# A minibinder for the copper chaperone PCu(A)C

The target is the copper chaperone PCu(A)C from Pseudomonadota.

Target sequence: MKTTRQLFAALALAAMATTAAHAAGDHGAGHDHKPQHGGIVAEANDMDYELVAKPDTLTLHLRDHGKPAKTEGVSAKLTLLNGTEKSEALLTPAGEGKLEAKGAFKVAPGTKVVALVTLPGKKAANVRFAVK

Starting binder: DEDRDFFLRVTRQFLRRFLEYLRRGNFRGALRFLDDNGPDYLRYFGPGDIDEDYYQEFRRFFRTLRRIARALAAAAAQ

Predicted starting complex, target first:
Amino acid sequence: MKTTRQLFAALALAAMATTAAHAAGDHGAGHDHKPQHGGIVAEANDMDYELVAKPDTLTLHLRDHGKPAKTEGVSAKLTLLNGTEKSEALLTPAGEGKLEAKGAFKVAPGTKVVALVTLPGKKAANVRFAVK
Amino acid sequence: DEDRDFFLRVTRQFLRRFLEYLRRGNFRGALRFLDDNGPDYLRYFGPGDIDEDYYQEFRRFFRTLRRIARALAAAAAQ
Repeated sequence: MKTTRQLFAALALAAMATTAAHAAGDHGAGHDHKPQHGGIVAEANDMDYELVAKPDTLTLHLRDHGKPAKTEGVSAKLTLLNGTEKSEALLTPAGEGKLEAKGAFKVAPGTKVVALVTLPGKKAANVRFAVK
Repeated sequence: DEDRDFFLRVTRQFLRRFLEYLRRGNFRGALRFLDDNGPDYLRYFGPGDIDEDYYQEFRRFFRTLRRIARALAAAAAQ
């Protein structure tokens, strides 16, 4: 079994040596899409999504060309990633271009959020946010 | 780079937890750990706004770990 451990360690080290010199696109508020609710803005499929993440509430605002989108039939599964710890929440319509879930959430600077947004008649959108 | 730091932290933590399963001889548990947790991180790094290199590296990382666990499970069955 020694060869398998050595191969595993070498491959893991190689994966960790991945270059990070590539310029990442600006994520969040710096990309011409201003937050309207003090959240983090991300764009996907011609929609703006603004996440407001609080310890007791996750709110996702959907805007279509700057206007609140219709949320009937819309849902979003949010996955909060804190290192290798993850938790999930299902956000459902809560009025005026808004999806919401109430609960207890681990939200801190560095938390990563992946939202899988289901829109009627459209391809599901995979939207990412980094909590600051 | 926040994405680079997250990528490195996640891969290191995944490796540590994976190795713990291997130390205990629990190869099926190692596979379950990868299958239960990997897809969410692949979705985070996946094609889109994040650098494609992180996605490819994380995908390669996960496939390598699964291959190792399957090989160890096969050897242990001898």

All structures and binding effects described here come from prediction rather than measurement.

## The binder's loop and second helix

The first step is D51K, in the binder's loop between helices 2 and 3, and computed binding stays about level. The aspartate rests against target H22, whereas the lysine sits near the like charge of target R128. The pose shifts, with binder R43 gaining a backbone hydrogen bond to target R128 and binder Y44 leaving target V114. These changes may offset each other. The starting sequence remains the working design.

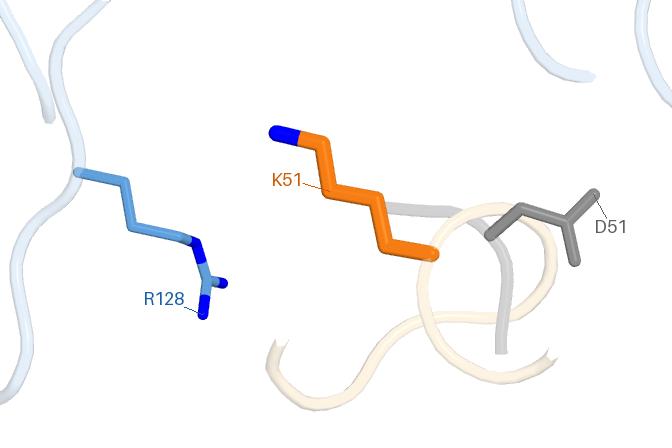
Binder edit D51K near target R128, with the old binder laid onto the new pose, the old side chain gray, the new one orange and the target residue blue. In every panel, a dashed line is a polar contact in that particular model; the text follows the consensus of the predictions, so the two can differ.

Next come D3E in helix 1 and Y41F in helix 2, and the pair is predicted to be harmful. Binder D3 has no steady target contact, but Y41 lies against target L81, G83 and T84 and hydrogen-bonds to the backbone of the latter two. Phenylalanine lacks the hydroxyl for such bonds. The variant cannot be placed confidently, however, and neither edit can be blamed separately. Both are dropped.

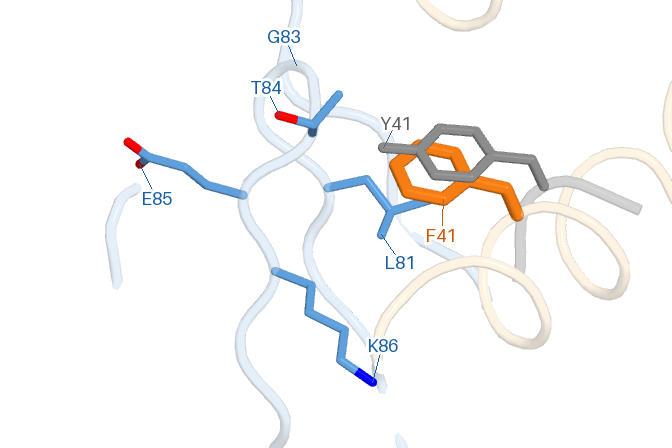
Binder edit Y41F beside target L81 and G83 through K86.

The loop edit P47A is predicted to be helpful. Proline makes no lasting contact, while alanine settles against target N126 and V127 and forms a backbone hydrogen bond to target R128. Removing the proline ring plausibly frees the loop to fit this strand. In the shifted pose, binder D3 gains a salt bridge to target R128, and binder F7 and L15 meet target A21 and L11 respectively, though binder Y44 loses its backbone bond to target R128. P47A enters the working design.

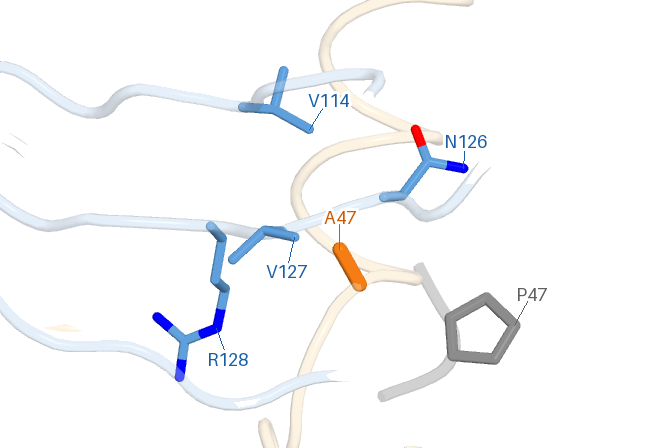
Binder edit P47A with target V114, N126, V127 and R128, overlaid in the new pose.

With D40W in helix 2 and F61D in helix 3, computed binding goes down sharply. Binder D40 lies against target T79 and K86, forming a salt bridge with the lysine, while binder F61 only grazes target T18. No reliable pose emerges for the variant. Tryptophan may crowd the target's strands, or aspartate may destabilize the binder's helical bundle. Neither edit is kept.

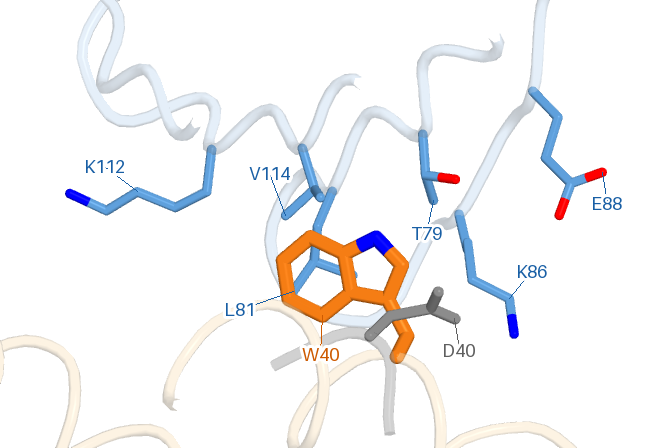
Binder edit D40W among target T79, L81, K86 and E88.

## Along the first and third helices

L22I, in helix 1, is predicted to be harmless. Neither leucine nor isoleucine holds a contact with the target here, so exchanging these similar hydrophobic side chains apparently leaves the interface alone. The working design keeps leucine.

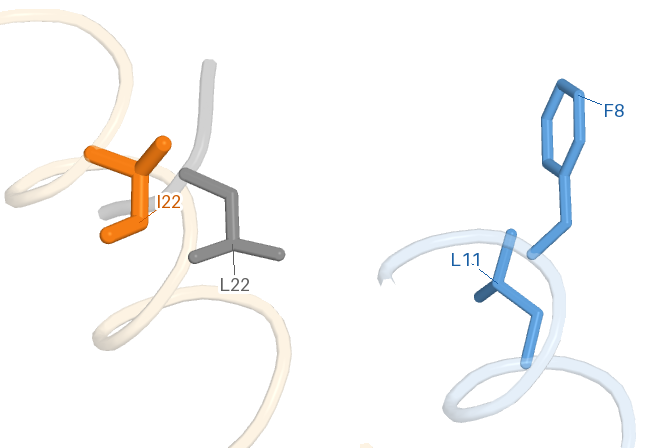
Binder edit L22I with target F8 and L11.

Y54L, in helix 3, leaves computed binding about where it was. The tyrosine rests on target A21 and A24 and hydrogen-bonds to the backbone of target H22. Leucine keeps none of this, and binder F7 also loses target A21. That suggests this stretch of the target contributes little. The edit is not carried forward.

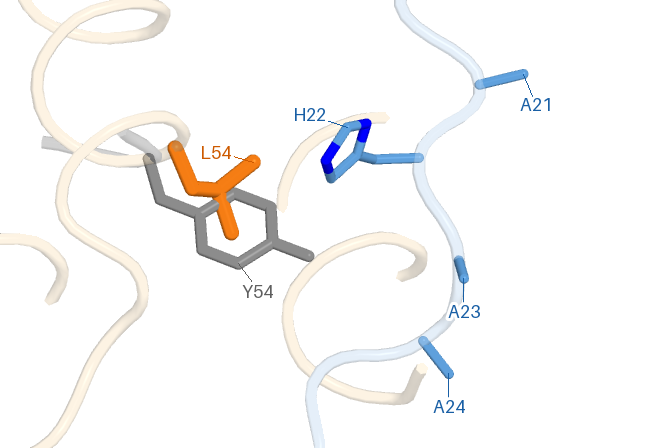
Binder edit Y54L beside target A21 through A24.

Back in helix 1, R23K is predicted to be harmless. The positive charge is preserved, and neither side chain engages the target. Binder L15 loses target L11 and binder Y54 loses target A21, so those contacts look dispensable. The working design is unchanged.

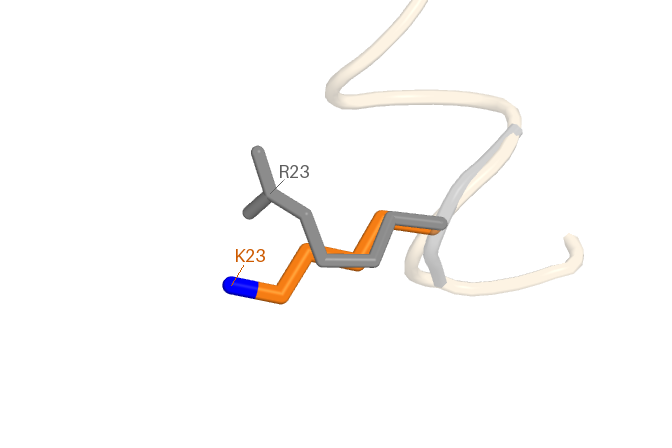
Binder edit R23K, overlaid in the new pose, with no target residue close enough to draw.

## Facing target R128 and K112

The next step combines D49N in the loop with D53S in helix 3, and computed binding goes down. Binder D49 forms a salt bridge with target R128, which asparagine replaces with packing and backbone-mediated hydrogen bonds. Serine gives up binder D53's faint touch on target H22. The pose also moves, bringing binder R9 near the like charge of target K112 and taking binder Y41 off target T84. Losing the salt bridge is a plausible cause, though the edits are not separated. Both are discarded.

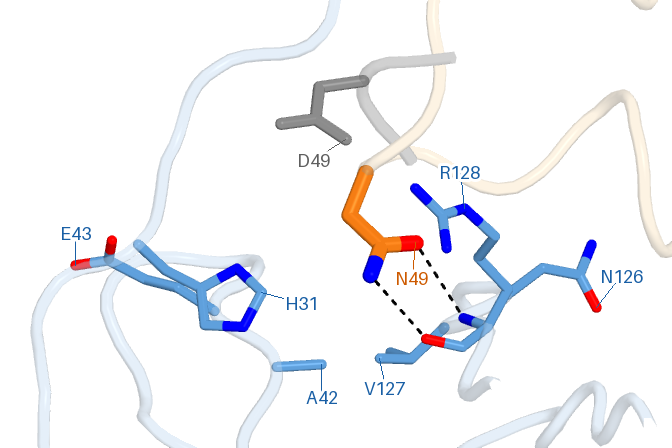
Binder edit D49N with target N126, V127 and R128 among the surrounding residues.

Y44R, in helix 2, is predicted to be very harmful. The tyrosine lies across target L81, K112, V113, V114 and R128 and hydrogen-bonds to that arginine, whereas the variant has no dependable pose. A hydrophobic patch bordered by positive charges should suit an aromatic ring much better than another cation. Tyrosine stays.

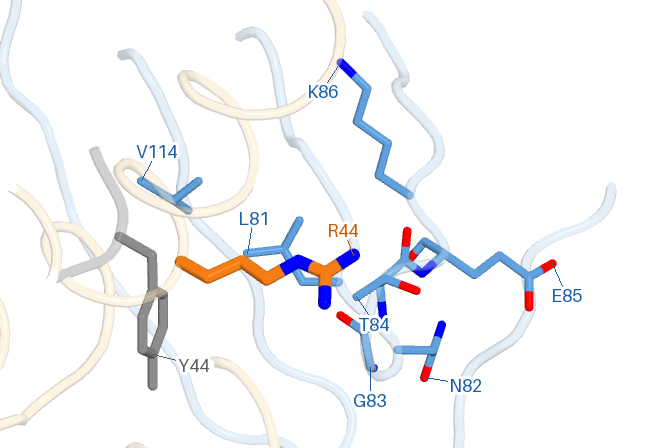
Binder edit Y44R, laid onto the earlier design's pose, with target L81 through K86 and V114.

When helix 1 takes F6Y, computed binding goes down. Phenylalanine touches target L81 and K112, but tyrosine retains only K112. Binder Q13 also loses its hydrogen bond to the backbone of target T84, and binder Y41 no longer rests on target G83. The added hydroxyl may be poorly accommodated beside the target's leucine. The working design keeps F6.

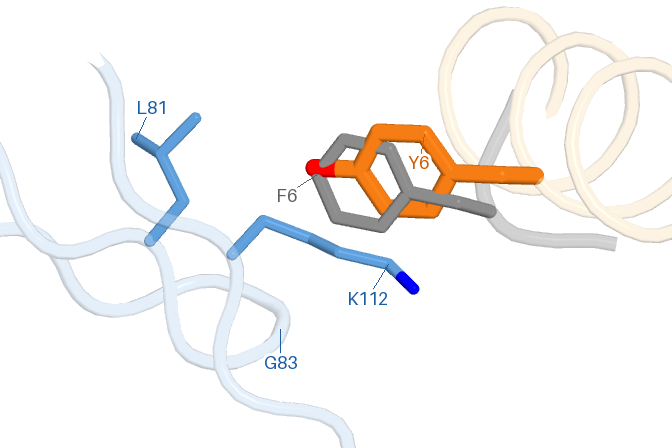
Binder edit F6Y near target L81, G83 and K112.

## Around the target's turn at G83 and T84

D40G in helix 2 arrives with A71E in helix 3, and computed binding goes up sharply. Binder D40 pairs with target K86 but also sits near the negative charge of target E88. Glycine only brushes target T79, L81, K86 and V114, and binder position 71 has no steady contact before or after.

The binder shifts so that its F33 and N37 meet target T84, and N37 hydrogen-bonds to the backbone of target K86. Some contacts go, including binder Q13's bond to target T84. Removing the aspartate may relieve repulsion and let helix 2 sit closer, although A71E could contribute indirectly. Both edits join the working design.

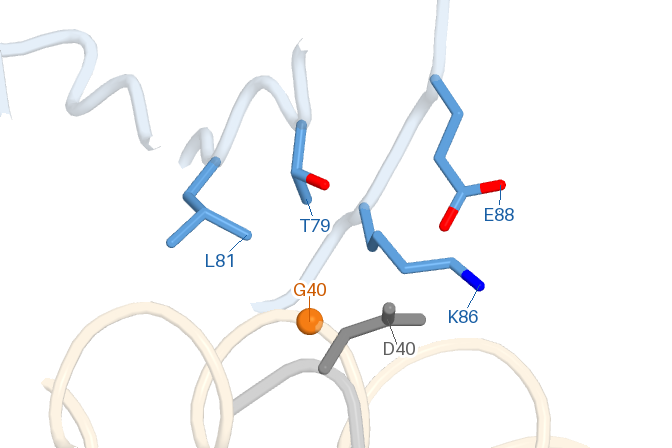
Binder edit D40G facing target T79, L81, K86 and E88.

Y41F now returns on its own, and it is predicted to be helpful. The ring stays against target L81 and T84 as the pose shifts, while the tyrosine's hydrogen bonds to the backbone of target G83 and E85 disappear. Those bonds may not repay the cost of taking the hydroxyl out of water. The earlier attempt included D3E and preceded the edits since adopted, and either difference could explain the contrast. F41 is carried forward.

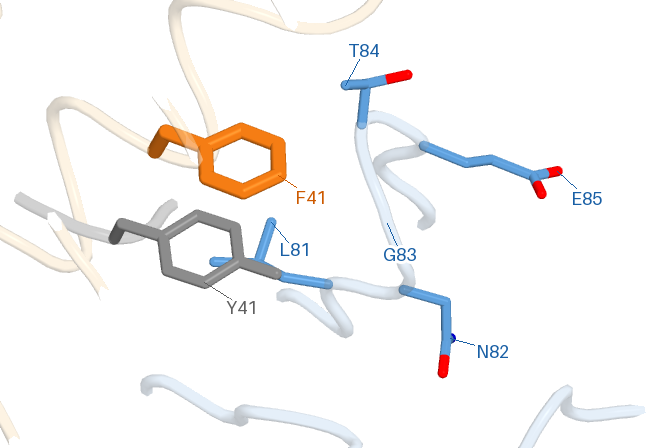
Binder edit Y41F against target L81 through E85.

Pairing F14M in helix 1 with R67Q in helix 3 is predicted to be very harmful. Binder F14 rests on target T84, binder R67 has no regular partner on the target, and the variant cannot be positioned with confidence. Flexible methionine may be a poor substitute for the ring, but an effect of R67Q cannot be excluded. The pair is dropped.

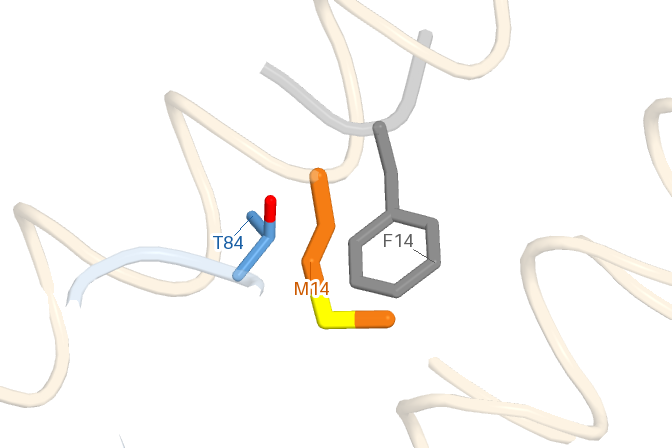
Binder edit F14M next to target T84.

With Q13L in helix 1 and D36R in helix 2, computed binding goes down a long way. Glutamine skims target G83 and T84, while leucine presses on G83. Binder position 36 keeps its backbone hydrogen bond to target K86. The pose shifts, binder N37 leaves target E85, and binder Y44 and D49 lose hydrogen bonds to target R128. Either leucine at the turn or a positive charge near target K86 might displace the binder. Neither is retained.

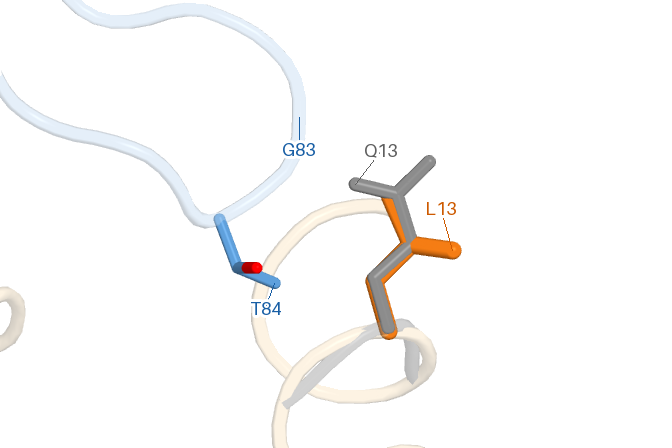
Binder edit Q13L with target G83 and T84, overlaid in the new pose.

D36K and the reversion F41Y, both in helix 2, are together predicted to be harmful. Lysine preserves the backbone bond to target K86. Tyrosine keeps the ring contacts and restores the bonds to the backbone of target G83 and E85. The result agrees with the preference for phenylalanine seen when that edit was made alone, leaving the lysine's share unknown. The working design keeps D36 and F41.

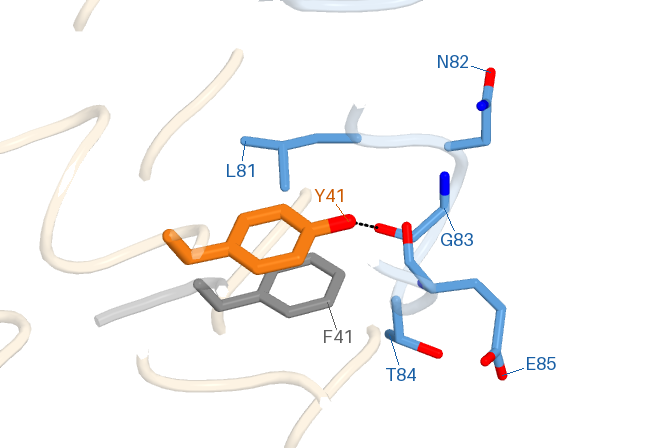
Binder edit F41Y alongside target L81 through E85.

F14V follows in helix 1, and computed binding goes down steeply. Where phenylalanine leans on target T84, the valine variant yields no trustworthy pose. This single edit shows that the prediction is sensitive to binder position 14. Both valine and the earlier methionine lack the broad ring, which may support the target's turn, the binder's own fold, or both. F14 stays.

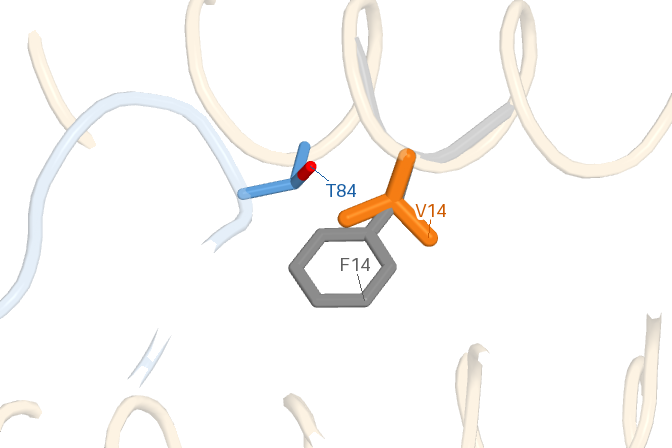
Binder edit F14V, laid onto the earlier design's pose, with target T84.

## The target's strands and N-terminal region

R43A in helix 2 and A75E in helix 3 are predicted to be harmless together. Binder R43 hydrogen-bonds to target T79, forms a salt bridge with target E88 and lies on target V114, but it is also near positively charged target K77. In the shifted pose, alanine just grazes target V114 and N126, and the new glutamate brushes target T3 from a previously unengaged position. Lost attraction and relieved repulsion may roughly cancel. The working design stays as it is.

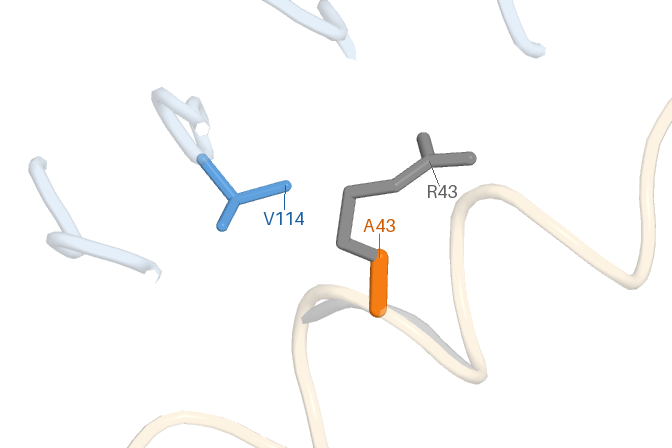
Binder edit R43A near target V114, overlaid in the new pose.

After L8E in helix 1, computed binding is essentially unchanged. Neither residue holds a target contact in this background. The pose moves, bringing binder F7, L15 and F61 against target A21, A15 and T18 respectively, yet these N-terminal contacts again seem to count for little. The edit is not adopted.

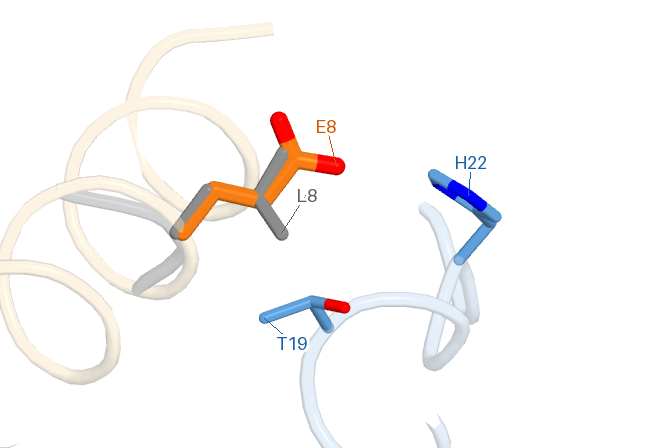
Binder edit L8E with target T19 and H22, overlaid in the new pose.

Combining F41L in helix 2 with I50V in the loop is predicted to be very harmful. Leucine keeps the ring's contact with target L81 but loses target T84, while valine, like isoleucine, rests on target R128. As the pose shifts, binder N37 loses both target E85 and its bond to the backbone of target K86. New packing by binder V10 and D49 apparently does not compensate. The ring may be needed to seat helix 2, though I50V could share the blame. Both edits are dropped.

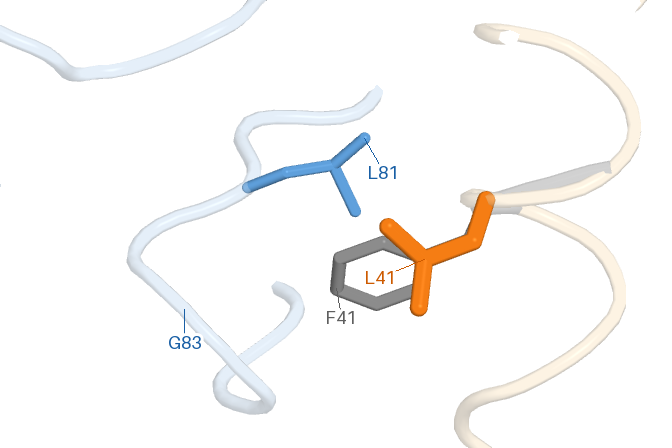
Binder edit F41L with target L81 and G83, overlaid in the new pose.

## The whole interface

The best design carries D40G, Y41F, P47A and A71E. Its computed binding is far above that of the start, and its interface is predicted with confidence.

Final binder: DEDRDFFLRVTRQFLRRFLEYLRRGNFRGALRFLDDNGPGFLRYFGAGDIDEDYYQEFRRFFRTLRRIARELAAAAAQ

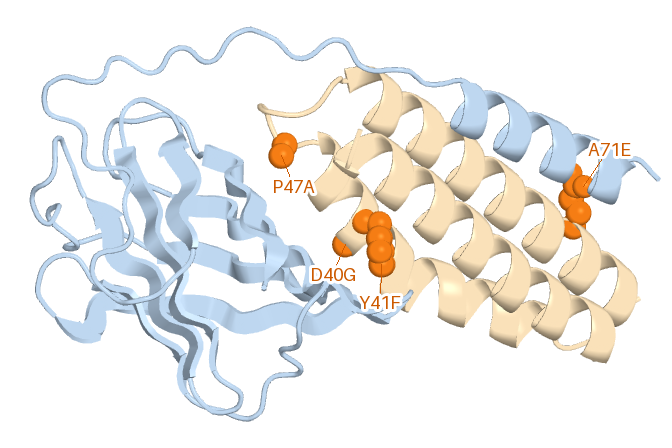
The final complex, with the target pale blue, the binder pale orange and the side chains that differ from the start as orange spheres.

The predictions favor a binder that sets aromatic rings around the target's L81, the turn at T84 and the neighboring strand from K112 to V114. On the binder, that means phenylalanine at 6, 14 and 41 and tyrosine at 44. The hydroxyl is disfavored at 6 and, in the later pose, at 41, even though it makes hydrogen bonds there. Glycine at 40, tested only with glutamate at 71, accompanies a favored pose in which binder F33 and N37 also reach the turn.

Near target R128, the predictions favor alanine over proline at binder position 47 and appear to favor a negative charge at 49, with binder D3 supplying another salt bridge. Binder R43 and the contacts with the target's N-terminal region look replaceable.

The predictions argue against arginine at binder position 44 and valine at 14. Paired edits suggest, less firmly, avoiding methionine at 14, a bulky side chain at 40, leucine at 41 and a positive charge at 36.